User: The target is a Fic family protein from Haploplasma.

Target sequence: MEKDLLEMHKNHLKNLMHEKRITDISFFNECFLPAYTYDAVSLEGKSKIPYEEVKKLIKYGEIARFDKREQKEVLNHVNCYNQILKWTSAKKDLTEDMIKDLHEMLMKDILVGGVYRNVNIQILGAIHQPPDYIKVYDRMKKLFSDQDLDNMNYFDKGIYLHAMIAKIHPFLDGNGRLTRLILNFYLIKSGHIPITIPLDSRTEYFNAIDIFKEQKDIMPLKLFIKNMLNKRYEELIDELEVEC

Starting minibinder: MEEEKWYIIYPGSIKLLSPEQLREVKRLGRKQSEELMSKYRSKGWRAEFSIERLGDMLLFVIVFRR

Backbone model:
Amino acid sequence: MEKDLLEMHKNHLKNLMHEKRITDISFFNECFLPAYTYDAVSLEGKSKIPYEEVKKLIKYGEIARFDKREQKEVLNHVNCYNQILKWTSAKKDLTEDMIKDLHEMLMKDILVGGVYRNVNIQILGAIHQPPDYIKVYDRMKKLFSDQDLDNMNYFDKGIYLHAMIAKIHPFLDGNGRLTRLILNFYLIKSGHIPITIPLDSRTEYFNAIDIFKEQKDIMPLKLFIKNMLNKRYEELIDELEVEC
Amino acid sequence: MEEEKWYIIYPGSIKLLSPEQLREVKRLGRKQSEELMSKYRSKGWRAEFSIERLGDMLLFVIVFRR
């Protein structure tokens, strides 16, 4: 019987962690949160703050020479990630209200967050555009009341919610970072490690989302996420196997 | 009283764009805005257009009224 590569990597890392007496989620290296945050704000073009300075900002707080708005984008994302870790540790599942709360946290001191848009949005150059703002409330309500969602395993649920919320585009700003936070919440709940999407994967990532928006085919996005996750597993396994 | 619709055409952040890329974003944004205004004007709407900045975001804002 052929086993799925992703499951093989997950089990391999779990066994290595047991052998090394690593017992909790903090086993991912200290660089994940800074890398994830840097990638998140860079993917959306929100910050010019270099990666090494993002690390300092997370560790030491505000840095006077950098733009205050950019620093808030960084620190708000850190707070959101820590919030999803708390929710997974408390064995909570995401509700529509929790999504709004997460968005409010993401936008703190930047824009009014946690409130669905009351204007129509077009994305420049996109073939498929978000729905009329009037439909957003009902589409989000329907999404979170869908019985098919309750029947999905957490891995598929995270990818589906990511794709559907990207398609609905419920907020004025922050939708991309929000959907990626939701994805990582469900990766963790499914027993996987979290991932980041670096800027050099931007084209492939957005193309996969566009295929879903246009054709309702989620498989390109699912394959992209599996590939990113497999790459991260390989990196962590290599790091843990290197001794002395 | 008048019915009102707001549109924002959003190119993403312009912070990392070269001057040439920024000029192209502005050209495309105006073009897409004109297409949208033409569509709604044919349906009897009046349109007000502005280009706004919100931090490092460039927003093409259109308000339709009828």

Every structure here, and every gain, loss or lack of change, is a computational estimate rather than a measurement.

Binder loop residue P11 rests against target L124, which the helix's G29 just grazes. Would P11F/G29Y make the binder better?

Reply: Probably not; it looks worse. The binder docks differently, with F11 brushing target N118, while Y29 meets target N118 and Y133 and hydrogen-bonds to the R117 backbone. The added bulk may not fit the original arrangement.

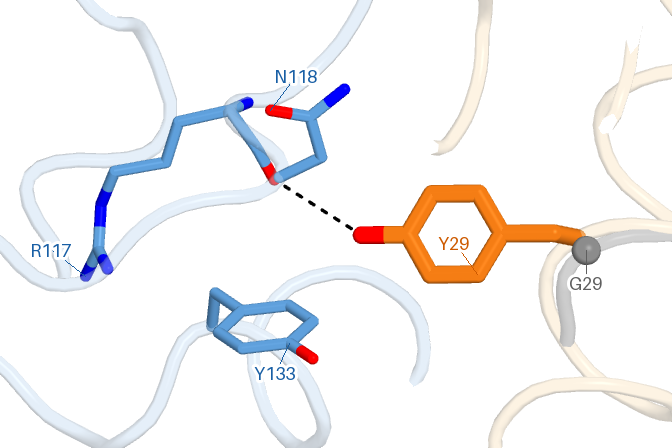
G29Y, with the old binder laid onto the new pose: old side chain gray, new one orange, and target R117, N118 and Y133 blue. Here and below, any dashes link polar atoms that lie close in one sampled model; the text goes by what most predictions agree on, which may be fewer bonds.

User: Along with P11, the binder helix's Q32 touches target L124; it also hydrogen-bonds to target Q122 and the G125 backbone. P11W/Q32M: keep or toss?

Reply: Toss; predicted binding worsens greatly. No reliable docking emerges. Methionine cannot reproduce glutamine's hydrogen bonds, and tryptophan may crowd the loop, so either could be responsible.

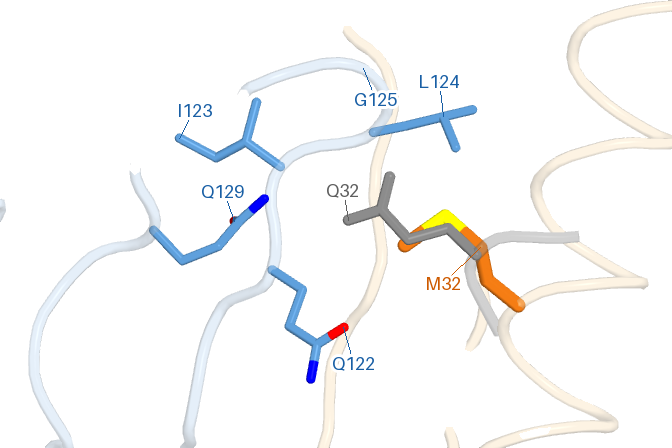
Q32M beside target Q122, L124 and G125.

User: I8, in the binder's first strand, contacts target V119 and I121 and pairs its backbone with N120 and Q122. Does I8L/P11F make this a better binder?

Reply: No, it is predicted to be a far worse one, with no dependable placement on the target. Both variants containing P11F fare badly, and leucine may also support the strand less well than isoleucine.

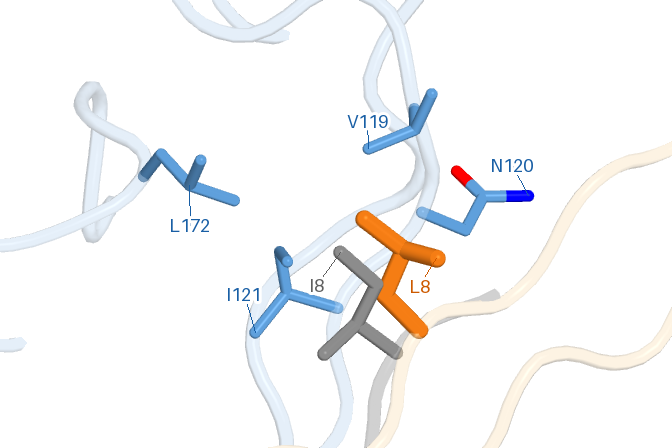
I8L among target V119, N120, I121 and L172.

User: Would Q32D alone, replacing the amide that bonds to target Q122 and G125, make the binder better?

Reply: Probably not; it looks worse. D32 only skims target L124, and binder Y7 loses contact with target Q122. Aspartate is shorter and lacks the amide's donor group, which likely costs the hydrogen bonds.

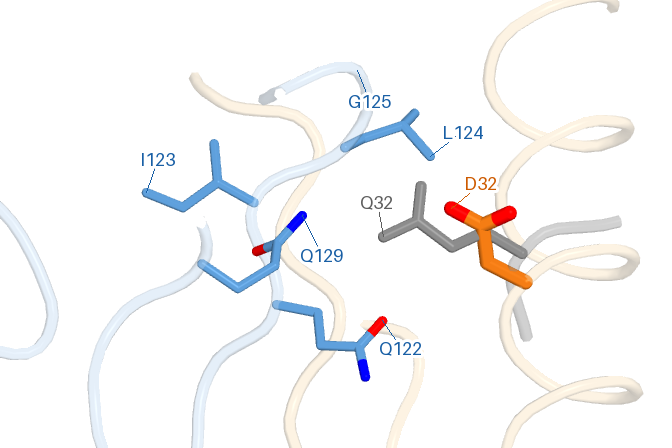
Q32D beside target Q122, L124 and G125.

User: In the same binder helix, L28 leans on target L124. L28K: keep or toss?

Reply: Keep; predicted binding improves, making this the working design. K28 still lies against target L124, plausibly through its hydrocarbon stem. The contacts do not explain the gain.

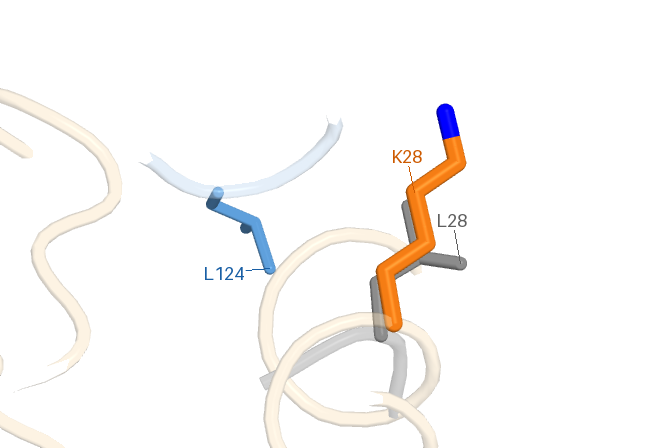
L28K next to target L124.

User: In the binder's loop, Y10 makes backbone bonds with target Q122 and L124, while K15 touches target K48 and forms a salt bridge with E70. Does Y10N/K15N make a better binder?

Reply: Yes, the prediction says it does, and both join the working design. N10 retains the backbone bonds, and N15 hydrogen-bonds to target E70 and the K46 backbone. Binder D56 now touches target R69, though it also nears the like-charged D173. Removing a positive charge beside the target's lysines may help, but neither replacement is tested alone.

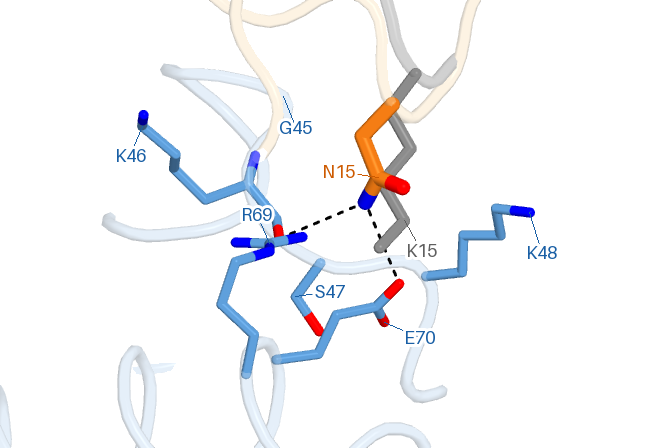
K15N with target K46, K48, R69 and E70.

User: Binder strand residue W6 touches target V119 and pairs with the N120 backbone; loop residue L16 sits against target G45 and K48. Would W6Y/L16Q make the binder better?

Reply: Probably not; it looks worse. Y6 keeps the same partners, while Q16 touches target K48 and bonds to the S47 backbone but leaves G45. The new bond may not repay the lost nonpolar surface.

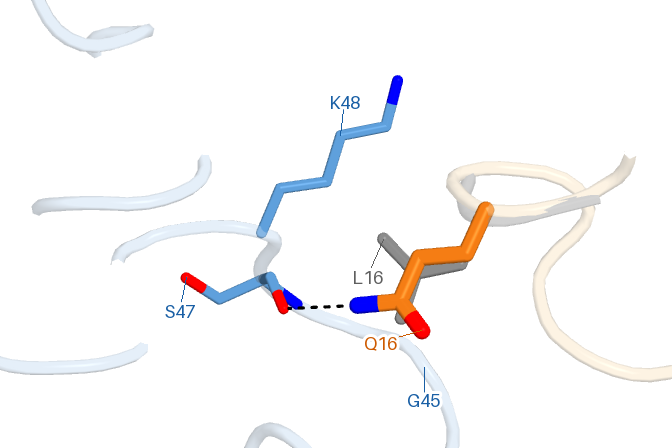
L16Q against target G45, S47 and K48.

User: Binder N15 bonds to target E70 and the K46 backbone. N15Q: keep or toss?

Reply: Either. Predicted binding is about the same, so N15 stays. The longer Q15 hydrogen-bonds to target R69 and E70, and binder S13 and L16 gain contacts with target K46 and S47, respectively. This looks like an even trade.

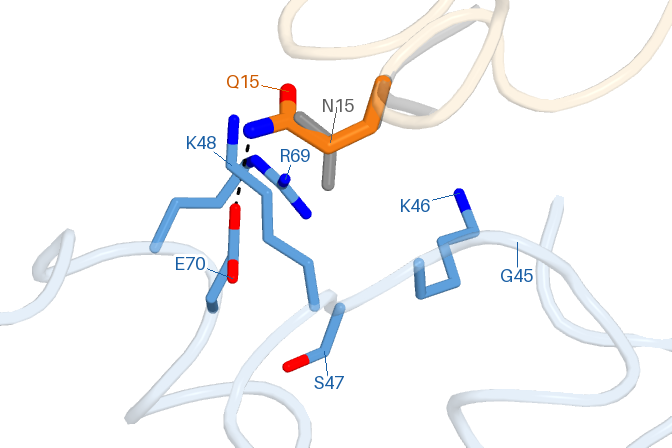
N15Q with target K46, R69 and E70.

User: Binder L16 contacts target G45 and K48, and the helix's V25 hardly reaches target L124. Does L16M/V25L make a better binder?

Reply: No, it is predicted to be no different, and neither is adopted. M16 and L25 reproduce the old contacts, suggesting that these similar hydrophobic side chains are tolerated without adding anything.

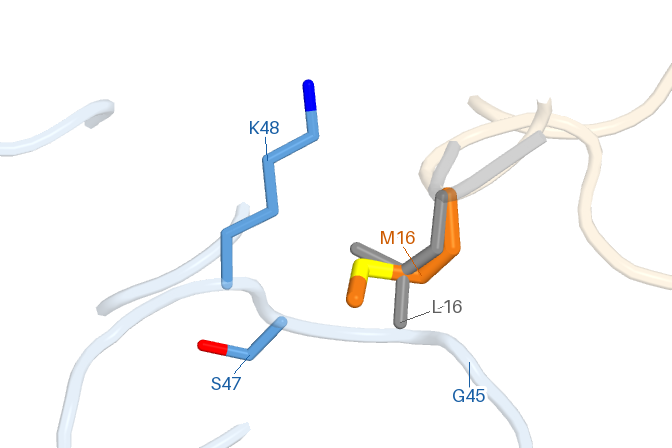
L16M against target G45, S47 and K48.

User: D56, in another binder loop, forms salt bridges with target K46 and R69, close to the acidic E73 and D173. Would pairing a replacement there with one at L16, as L16I/D56E, make the binder better?

Reply: Probably not; it looks far worse. I16 keeps its neighbors and adds target S47, but E56 loses both bridges and approaches the negative target D67. Despite some gains elsewhere, binder N10 loses its bond to target L124, and binder L54 leaves target L111. The longer acid may be misplaced, although isoleucine's branching could also disturb the fit.

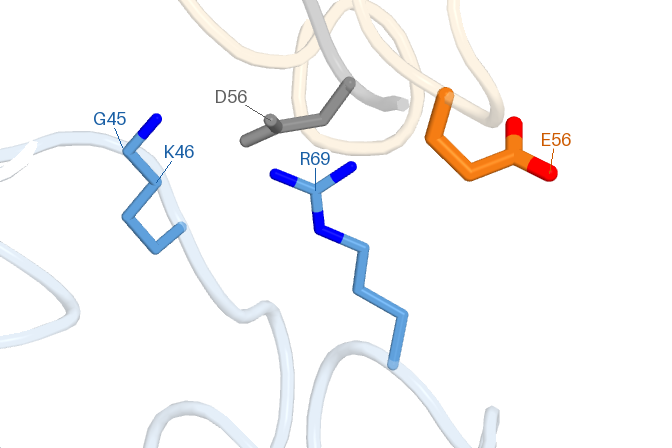
D56E near target G45, K46 and R69.

User: Binder I8 lies on target V119 and I121, with backbone bonds to N120 and Q122. I8P: keep or toss?

Reply: Toss; computed binding falls sharply. P8 touches only target Q122, and the binder slips so that its K5 replaces W6 in pairing with target N120. Proline has no backbone amide hydrogen, so it probably breaks the strand pairing.

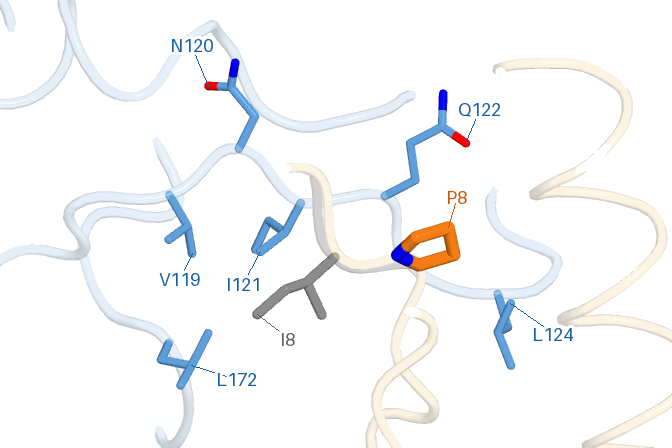
I8P alongside target V119, N120, I121 and Q122.

User: Binder loop residue S13 hydrogen-bonds to the target's G45 backbone, near N15's bonds to target K46 and E70. Does S13D/N15R make a better binder?

Reply: No, a much worse one is predicted. D13 forms a salt bridge with target K46 but sits near E73, while R15 bridges to target D67 but lies against R69. Each new charge meets a like charge as well as a partner, which may outweigh the attraction. The original hydrogen bonds also disappear.

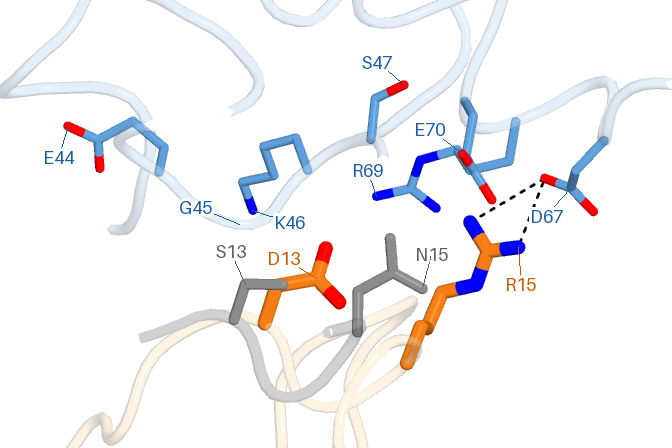
S13D/N15R among target G45, K46, D67, R69 and E70.

User: Y7, in the binder's first strand, rests on target N120 and Q122. Would Y7L make the binder better?

Reply: Probably not; it looks worse. L7 touches the same residues, but binder I8 loses target I121. The aromatic ring may help seat the strand.

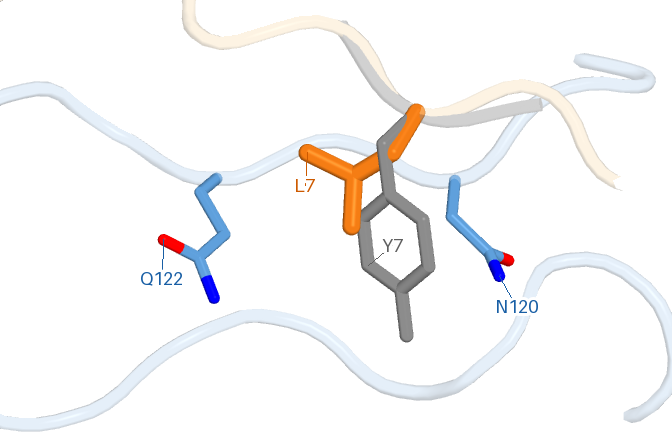
Y7L against target N120 and Q122.

User: Binder D56 bridges to target K46 and R69, and M57, on the adjoining strand, touches target D173. D56N/M57F: keep or toss?

Reply: Toss; binding is expected to weaken. N56 merely brushes target E70, F57 moves onto target K46, and binder N15 loses both hydrogen bonds. As with the variant containing D56E, the lost salt bridges are a plausible cause, though neither variant isolates position 56.

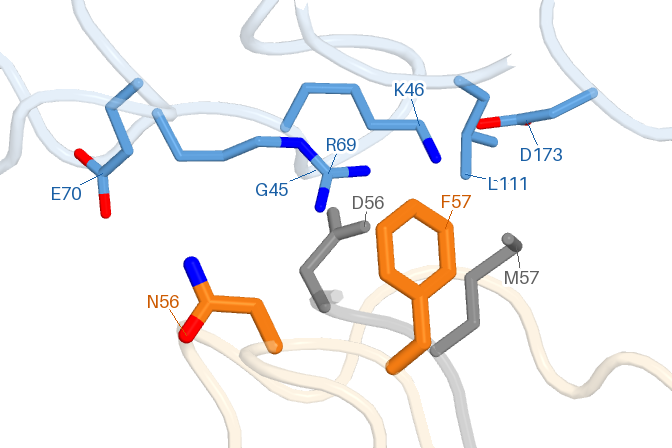
D56N/M57F near target K46, R69, E70 and D173.

User: Binder N15 bonds to target K46 and E70, while Q32 bonds to target Q122 and G125 and touches L124. Does N15F/Q32Y make a better binder?

Reply: Yes, it is predicted to, and both enter the working design. F15 has no consistent target contact, while Y32 lies against target Q122 and hydrogen-bonds to it. The strand pairing slides by one residue, with binder K5 taking over target V119 and N120 from W6. Tyrosine may stabilize this alignment, or releasing N15's bonds may permit it. A similar slip accompanies I8P, so movement alone is unlikely to explain the gain.

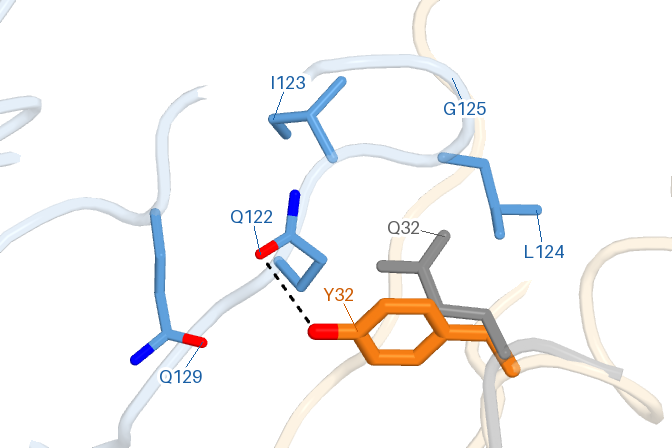
Q32Y beside target Q122, I123 and L124.

User: Binder loop residue G12 has only glancing contact with target E44, G45 and K46. Would G12A make the binder better?

Reply: Probably not; it looks unchanged, so G12 stays. A12 settles against target G45, and binder P11 gains a backbone hydrogen bond to target K46. A methyl group apparently fits, but brings no net benefit.

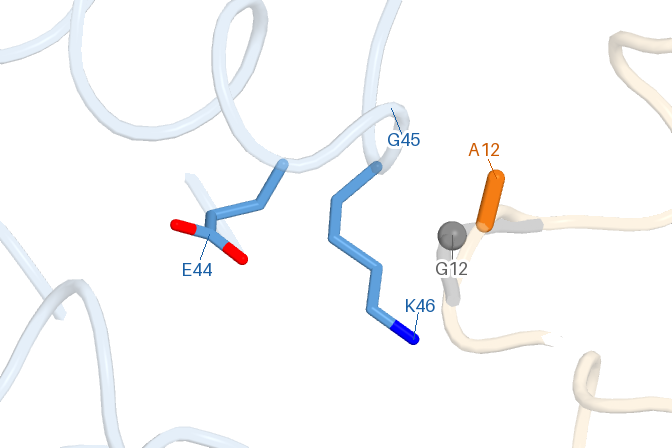
G12A next to target E44, G45 and K46.

User: Binder Y32 touches and bonds to target Q122, whereas V63, in the binder's third strand, has no lasting target contact. Y32Q/V63I: keep or toss?

Reply: Toss; predicted binding worsens. Q32 bonds to target Q122 and the I123 and G125 backbones, I63 makes no stable contact, and binder W6 again pairs with target N120. This reversal suggests that tyrosine supports the shifted alignment, though V63I could contribute. More hydrogen bonds at one position need not mean a better design.

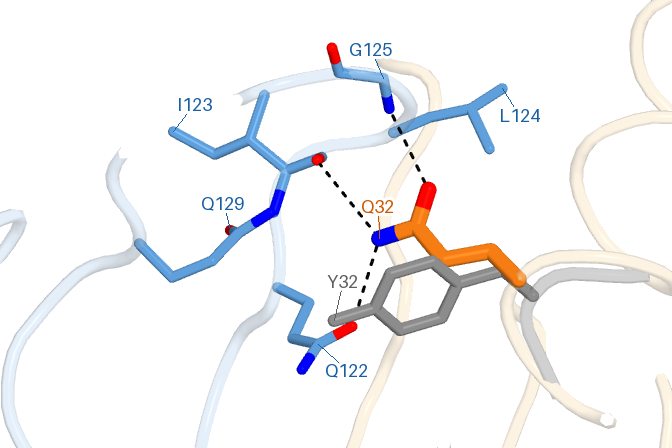
Y32Q beside target Q122, I123, L124 and G125.

User: Which design comes out best overall?

Reply: The working design carrying Y10N/K15F/L28K/Q32Y. It is predicted to be far better than the start, with a confidently modelled interface.

Its sequence: MEEEKWYIINPGSIFLLSPEQLREVKRKGRKYSEELMSKYRSKGWRAEFSIERLGDMLLFVIVFRR

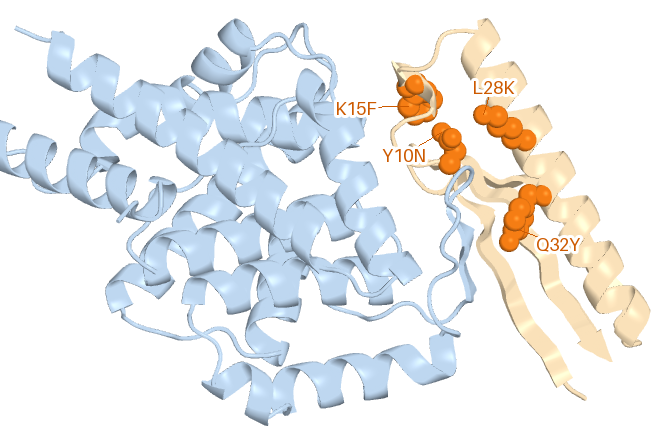
The final complex, with the target pale blue, the binder pale orange and side chains that differ from the start as orange spheres.

User: What does this target want from a binder?

Reply: The predictions favor a strand paired with target N120, Q122 and L124, here through the backbones of binder K5, Y7 and I9. Aromatic and branched hydrophobic side chains cover that stretch: binder W6 meets target I121, Y7 meets target V119 and L172, I8 meets target L124, and I9 and P11 meet target I123. On the binder helix, they favor lysine over leucine at 28 and, alongside F15, tyrosine at 32 against target Q122.

Around that core, they favor a small polar S13 bonding to target G45 and R69, leucine or methionine at 16 against target K48, and the short acid D56 between target K46 and R69. Binder L54 and M57 add contacts with target L111 and D173, while position 15 need not touch the target.

They disfavor proline within the pairing strand, leucine at 7 and aspartate at 32. With less certainty, because the evidence comes from paired replacements, they also argue against large aromatics at 11, new charges at 13 and 15, and lengthening or neutralizing D56.